Substitutions in a minibinder against a Ferrimonas transcriptional repressor

The target was a transcriptional repressor from Ferrimonas, with the sequence: MQFDALLEQAQQKCHAAGGRLTPKRANVLKTLLMANKPLSAYELLELLNRESDTKIQPMSAYRMLDFLVEMQLAHKLNSANKYVACAHIGCHHHHDAQHFVVCENCGTTQEINIDPQLMTQLQQAVADSDFKLLAPQLELSGLCADCQNKV

The starting design was a minibinder of 69 residues: GDSEEQEIEDELEDVLEDMADLMMEFLMKMLAEGPDSERVRREFREQFEKQMKKLRELLERRARHRARQ

Backbone model:
């Protein structure tokens, strides 16, 4: 994967929204991309500080992660309070909701598309209980192909 | 455009945010461990010096760039 091309596209996305992908914010995004699994703010902090003379403080990590989520360059997995880089940084299509599958064994995470008709059926089932879905991001647990072979 | 000026401003933003966060963490540790903790004071001094070096270098770089304007 060509990180420079993705980072330039990420910079353009930030610029269009009135923000800046500063060098530290770019490094956070690069670190999420290289992890190939969701990271907590503290896991991210550990990785960033392993290679830096100046220690990044926890407040800085949260602030930079929140920026990346706001710019739709990263997604927060609410069930785990962890973050993953957006699979669609270079895509010009906008997504209203993102859905994920997470391997329980290795943590590998994939963003998935769900048929809108299936989402409508889910919303109807929830409405039968007098609930309204507000932000129906699905986070589904499973086993990736590699981890299925370890059963 | 002035892309070098923007690059310098982006790096300054990062350094200034880091320094603010460093100061806050130092204050919280001093409240928790007391003002006499040599470990906390040493850690702060070391990180603050590194950040001040970065800040001085960026300000000098900005001054040189503006002098060429």
């Amino acid at each position: 994967m060509q990180f420079d091309a993705l980072l330039e596209q990420a910079q353009q996305k930030c610029h269009a929204a009135g923000g800046r992908l500063t060098p530290k914010r770019a490094n956070v995004l690069k670190t999420l991309l290289m992890a190939n699994k969701p990271l907590s703010a503290y896991e991210l902090l550990e990785l960033l500080n392993r290679e830096s003379d100046t220690k990044i403080q926890p407040m800085s990590a949260y602030r930079m992660l929140d920026f990346l989520v706001e710019m739709q360059l990263a997604h927060k997995l609410n069930s785990a309070n962890k973050y993953v880089a957006c699979a669609h940084i270079g895509c010009h299509h906008h997504h209203d909701a993102q859905h994920f599958v997470v391997c329980e064994n290795c943590g590998t995470t994939q963003e998935i598309n769900i048929d809108p008709q299936l989402m409508t059926q889910l919303q109807q089932a929830v409405a039968d209980s007098d609930f309204k879905l507000l932000a129906p991001q699905l986070e589904l647990s499973g086993l990736c192909a590699d981890c299925q072979n370890k059963v | 455009g002035d892309s070098e000026e923007q690059e310098i401003e982006d790096e300054l933003e990062d350094v200034l945010e880091d320094m603010a966060d460093l100061m806050m963490e130092f204050l919280m540790k001093m409240l928790a461990e007391g003002p006499d903790s040599e470990r906390v004071r040493r850690e702060f001094r070391e990180q603050f010096e590194k950040q001040m070096k970065k800040l001085r270098e960026l300000l000098e770089r900005r001054a040189r760039h503006r002098a060429r304007q």

Nothing was measured in an assay; all structures and effects on binding were computed predictions.

The first candidate carried D21E, in the binder's first helix. D21 lay against target M59 and S60, with a hydrogen bond to S60 and a salt bridge to R63. Once D21E was in the sequence, predicted affinity was lower, and the starting design was retained. The candidate could not be placed reliably on the target. Since glutamate preserves the charge, its extra methylene group probably carried the carboxylate out of register with its partners.

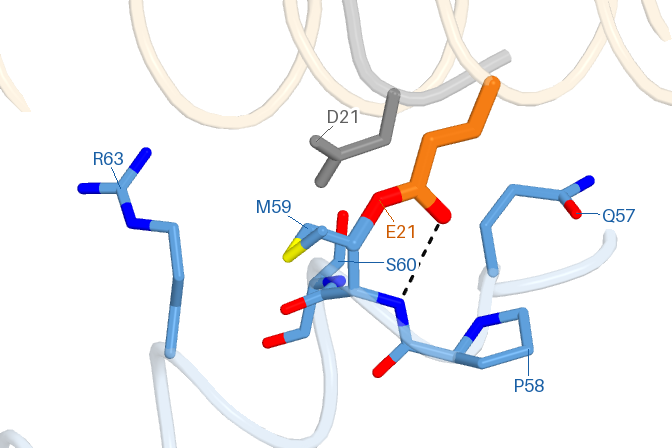
D21E beside target Q57, P58, M59, S60 and R63, with the old side chain in gray, the new one in orange and target residues in blue. Here and below, any dashes link polar atoms that lie close in one sampled model; the text follows the consensus of the predictions, so the two can differ.

K50L/K54E altered the second helix. Binder K50 had touched target T54 and hydrogen-bonded to the backbone of D53, while binder K54 only grazed target T54. With K50L/K54E, the modelled hold on the target tightened, and this became the best design so far. L50 rested against target D53, and E54 formed a salt bridge with target K24. Binder D18 gained bonds to target S60 and R63, although binder D10, E13 and D14 gave up some contacts. Placing an acid near K24 plausibly helped, but the contributions of the two substitutions could not be separated.

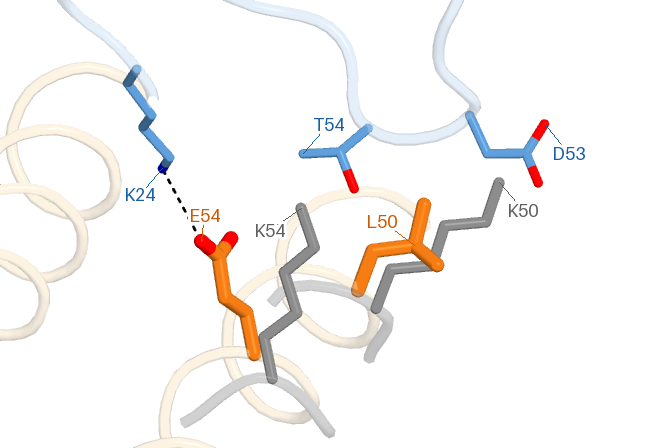
K50L/K54E with target K24, D53 and T54.

E25K reversed a charge in the first helix, where the glutamate had lain against target Q57 and P58. The predicted outcome was a large loss of binding, and the substitution was discarded. No dependable bound arrangement emerged. E25 had made no salt bridge, so the cause was uncertain, though a lysine may have been unwelcome at a site already rich in basic residues.

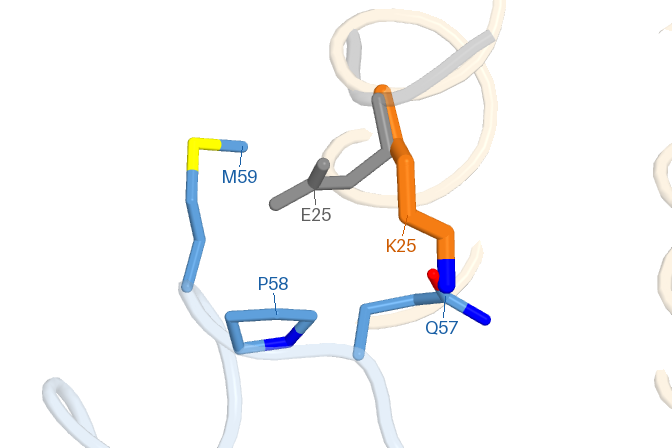
E25K, superimposed on the earlier design's pose, with target Q57, P58 and M59.

The next candidate, E11V, replaced a first-helix glutamate that leaned on target P23. Following E11V, the binder was predicted to bind far more weakly, so E11 stayed. The geometry of the complex was too uncertain to interpret. Valine is shorter, branched at the beta carbon and less favorable in a helix, and either its shape or the loss of negative charge could have been responsible.

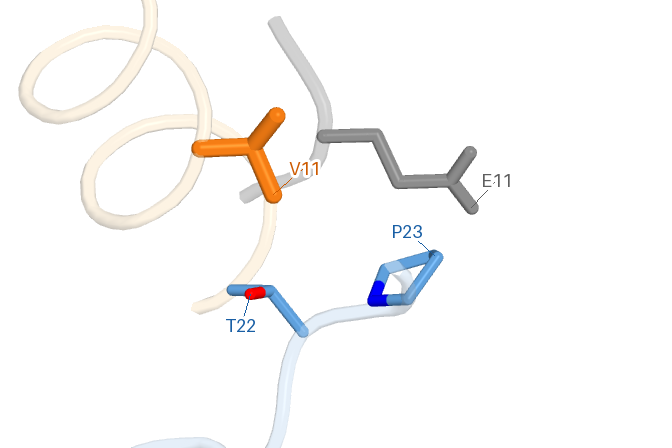
E11V near target T22 and P23.

D18W/E25Y put aromatic residues on the first helix. D18 had formed salt bridges with target K24 and R63 and a hydrogen bond with S60, and E25 had contacted target Q57 and P58. Incorporating the pair reduced computed affinity, and neither was kept. W18 spread over target K24, T54, I56 and M64, while Y25 still met Q57 and P58. The added packing seemingly failed to repay the lost polar bonds of D18, although the tyrosine may have shared the blame.

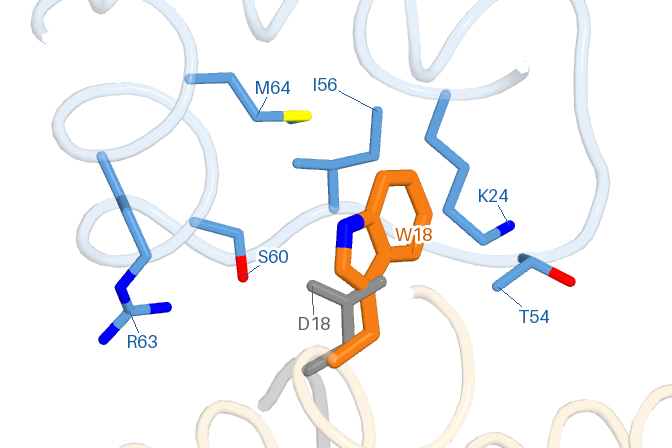
D18W among target K24, T54, I56, S60, R63 and M64.

D14N exchanged an acid for its amide at a first-helix position that sat against target T22 and hydrogen-bonded to it. With the asparagine in place, expected affinity was much lower, and D14 was retained. The model offered no trustworthy placement of this candidate. Because the two side chains are almost equal in size, the result suggested a need for the carboxylate itself, for its charge or for its ability to accept hydrogen bonds.

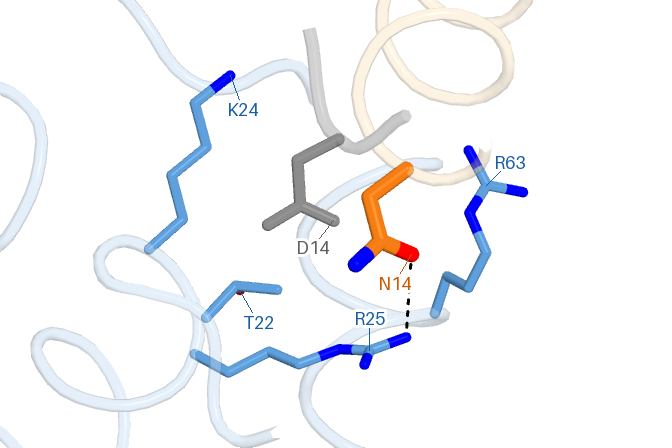
D14N with target T22, K24, R25 and R63.

In E17K, a lysine replaced the first-helix glutamate that lay along target R63 and formed a salt bridge with it. The predicted hold of the binder on the target was essentially unchanged, and the substitution was not adopted. K17 still touched R63, now with like charges close together, and binder D21 gained contact with target Q57. The original salt bridge thus appeared dispensable, perhaps because binder D18 and D21 also paired with R63.

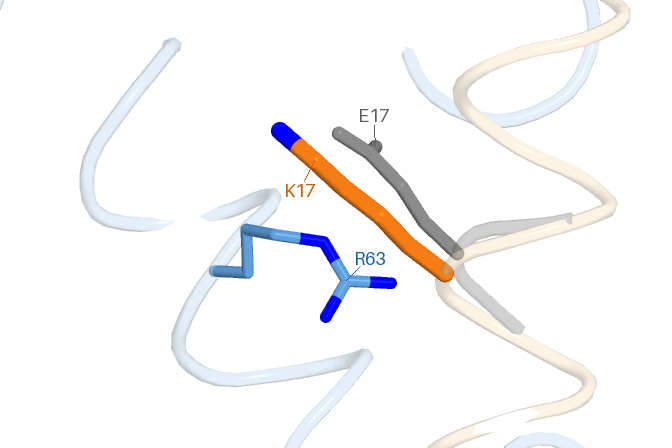
E17K next to target R63.

Q51H changed a second-helix glutamine that had only brushed target T54. The computed outcome was a gain in binding, and the candidate became the best design so far. H51 settled against T54. The flat, rigid imidazole ring probably offered this target loop a better packing surface than the flexible glutamine had.

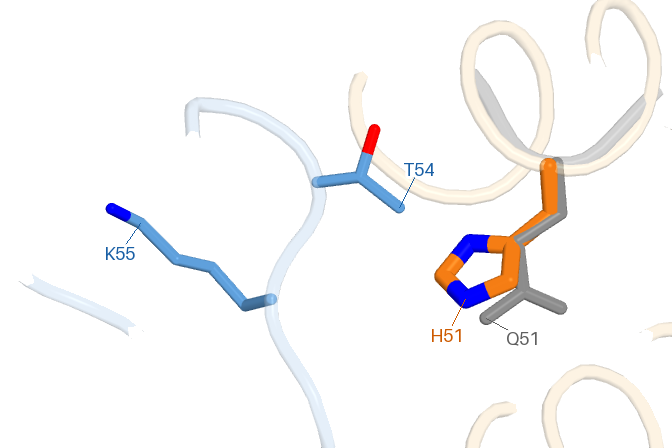
Q51H with target T54 and K55.

E46R, also in the second helix, concerned a residue with no persistent contact with the target. Following E46R, the binder was expected to bind about as strongly as before, and E46 was left in place. R46 did form a salt bridge with target D53. An ion pair at the rim of an interface may return little more than it costs to desolvate and order the side chains, which could explain the lack of benefit.

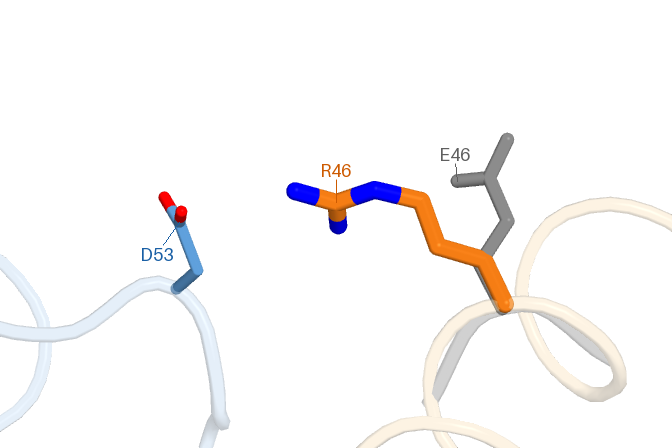
E46R and target D53.

E25N/E54S removed an acid from each helix. Binder E25 had rested on target Q57, and binder E54 had formed the salt bridge with target K24. Incorporating both substitutions sharply reduced predicted affinity, and they were dropped. The binding mode was left unresolved. Shorter, neutral side chains would lose both reach and attraction to the basic site, but the damage could not be assigned to either position.

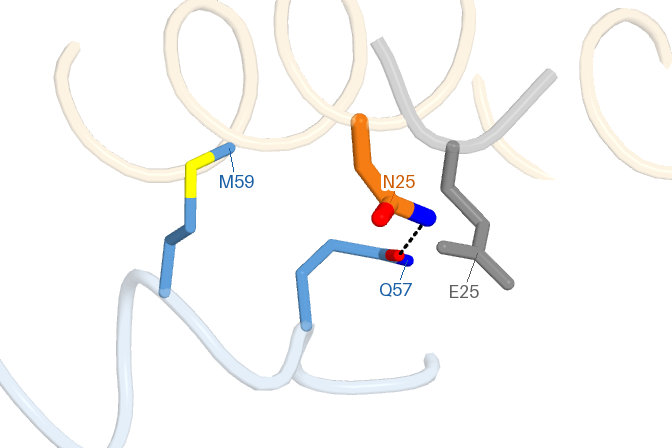
E25N beside target Q57 and M59.

V15E introduced an acid into the first helix, where the valine had scarcely reached target K24. Once V15E was in the sequence, modelled affinity was higher, giving a new best design so far. E15 formed a salt bridge with K24. Binder E54 relinquished that lysine and lay against target T54, and binder H51 gained a hydrogen bond to the backbone of target K55. Glutamate apparently had the length and charge to engage K24, and the adjustments along the second helix may have added to the gain.

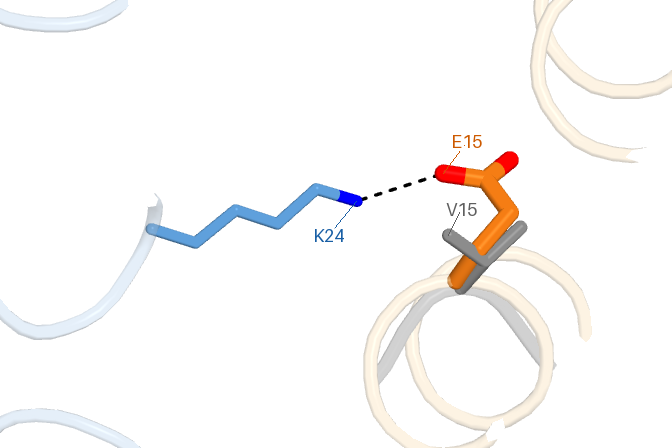
V15E next to target K24.

The candidate E15S/D21I changed two acids of the first helix. E15 had paired with target K24, while D21 had touched target Q57 and M59, hydrogen-bonded to the side chain and backbone of S60, and paired with R63. With E15S/D21I, the computed hold on the target loosened greatly, and both acids were retained. S15 hardly reached K24, and I21 lay against Q57, M59 and S60 without polar bonds. Binder E54 returned from target T54 to K24, and binder D14 picked up R63. These replacement salt bridges evidently did not compensate, though the share of each substitution remained unknown.

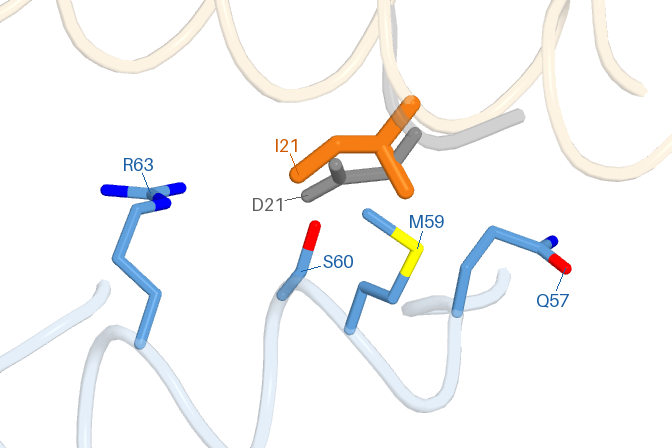
D21I with target Q57, M59, S60 and R63.

E54M replaced the second-helix glutamate that touched target T54 and hydrogen-bonded to it. The predicted outcome was a loss of binding, so the glutamate stayed. M54 preserved the packing but not the hydrogen bond, and binder L50 lost its contact with the same threonine. A side chain of similar length therefore seemed insufficient without the carboxylate.

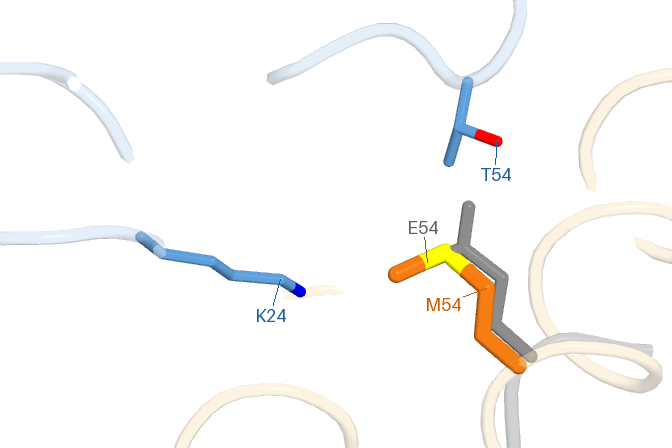
E54M near target K24 and T54.

M24F altered the first-helix methionine that lay against target M59. Following M24F, the binder bound about as strongly as before in the prediction, and the substitution was not carried forward. F24 met the same target residue. Either hydrophobic side chain appeared able to cover M59, and the ring found no additional partner.

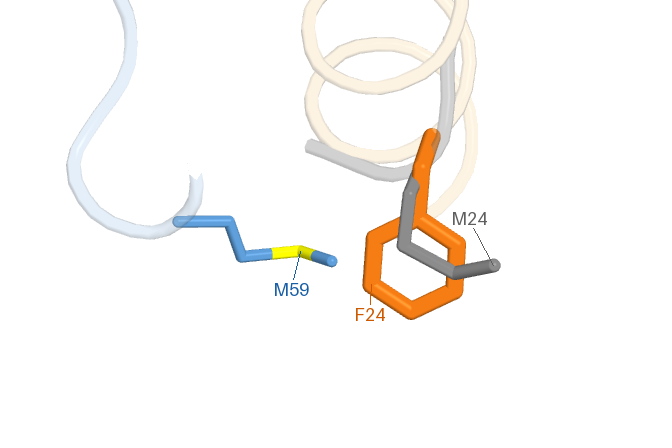
M24F beside target M59.

D14Y/E17D combined a bulky aromatic residue with a shortened acid in the first helix. D14 had been packed and hydrogen-bonded against target T22, and E17 had formed its salt bridge alongside target R63. Incorporating D14Y/E17D greatly reduced expected affinity, and the candidate was set aside. No credible complex was obtained. The earlier sensitivity to D14N and tolerance of E17K pointed to the loss of D14 as the likelier cause, although neither of the present substitutions was examined alone.

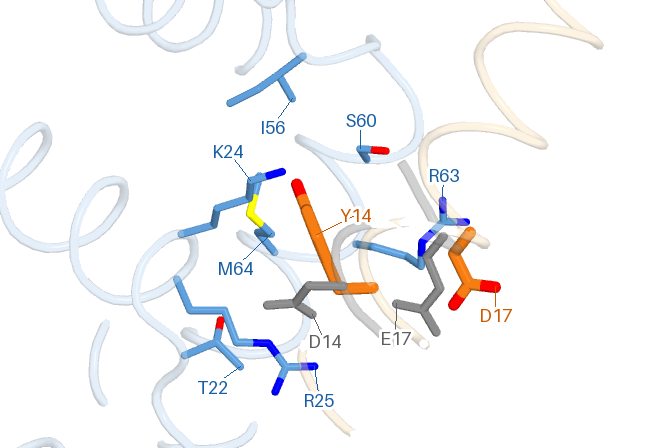
D14Y/E17D among target T22, K24, R25, I56, S60, R63 and M64.

E54H placed a histidine where the binder's glutamate had packing contact and a hydrogen bond with target T54. Once it was in the sequence, predicted affinity was far lower, and E54 was again retained. H54 made no lasting contact with the target. This may explain why it fared worse than methionine, which had also removed the charge and hydrogen bond but had at least kept the packing.

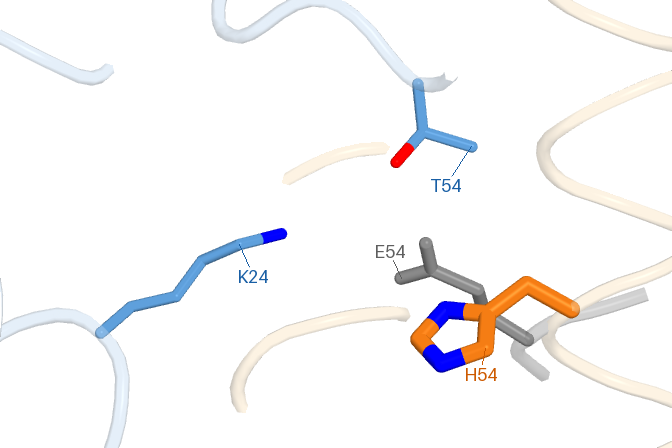
E54H with target K24 and T54.

D21E/L22K changed neighbors in the first helix. D21 had contacted target Q57 and M59 and bonded to S60 and R63, and L22 had leaned on Q57. With D21E/L22K, the modelled hold on the target loosened markedly, and neither substitution was kept. The position of the binder could not be established with confidence. D21E had already been unfavorable in the starting design, and a lysine near a basic surface may have compounded the problem, but L22K was never tried by itself.

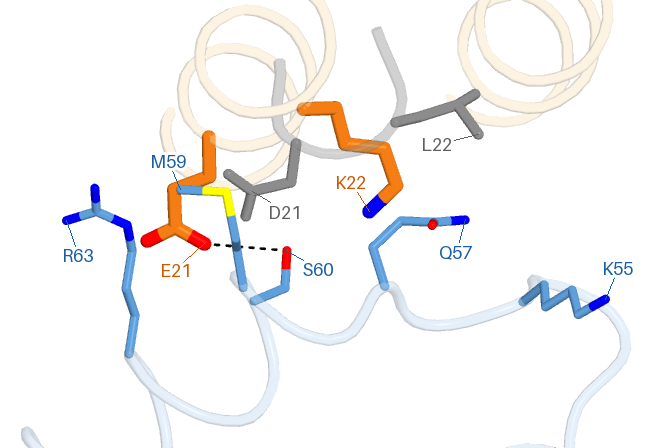
D21E/L22K with target K55, Q57, M59, S60 and R63.

E7Y lay near the beginning of the first helix, where the glutamate made only glancing contact with target R20. The computed outcome was a gain in binding, and the substitution was kept. Y7 rested on target P23. Binder D10 regained contact with target T22, and binder D14 met target K24 and hydrogen-bonded to its backbone, while binder D21 lost its contact with target Q57 and its bond to the S60 backbone. Aromatic rings pack favorably against proline, and this pairing probably seated that end of the helix more closely.

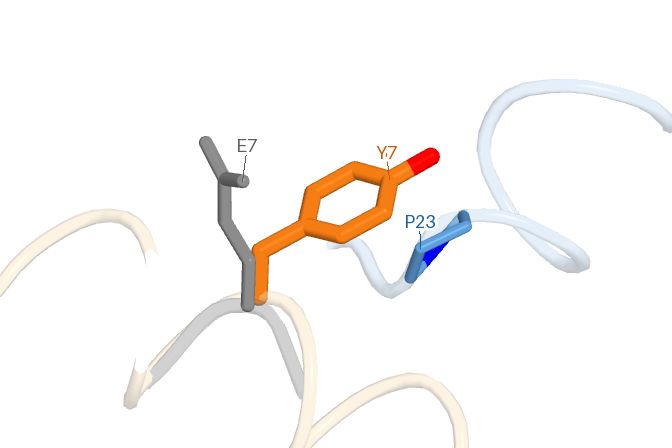
E7Y and target P23, with the earlier binder superimposed on the candidate's pose.

The best design overall carried E7Y/V15E/K50L/Q51H/K54E, had a confidently modelled interface, and was predicted to bind far better than the starting design. Its sequence was: GDSEEQYIEDELEDELEDMADLMMEFLMKMLAEGPDSERVRREFREQFELHMKELRELLERRARHRARQ

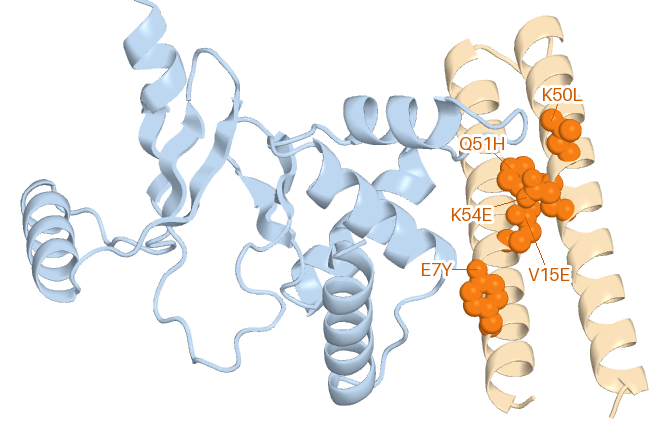
The whole final complex, with the target in pale blue, the binder in pale orange and the side chains that differ from the starting design as orange spheres.

Taken together, the predictions favored a first helix that presented acids to the target's basic and hydroxyl-bearing residues. Its core comprised D14 against target T22 and the K24 backbone, E15 against K24, D18 between K24, S60 and R63, and D21 against S60 and R63. Aspartate was preferred to even a close relative at binder positions 14 and 21. On either side, the predictions favored keeping E11 at target P23 and E25 at target Q57 and M59, and adding an aromatic residue, Y7, over P23. Methionine and phenylalanine served about equally at binder position 24.

On the second helix, the predictions favored histidine at position 51 against the target loop from D53 to K55, together with the jointly introduced L50 and E54. Glutamate outperformed methionine and histidine at binder position 54, although it was not among the contacts in the final complex, so its charge may have mattered as much as any particular bond. Charge reversal at binder positions 17 and 46 made little predicted difference, even though it broke a salt bridge at the former and created one at the latter. The changes to avoid, by these predictions, were those that traded the acids at binder positions 11, 14, 21, 25 and 54 for other side chains, and probably those at 15 and 18, even where the replacement offered more hydrophobic packing.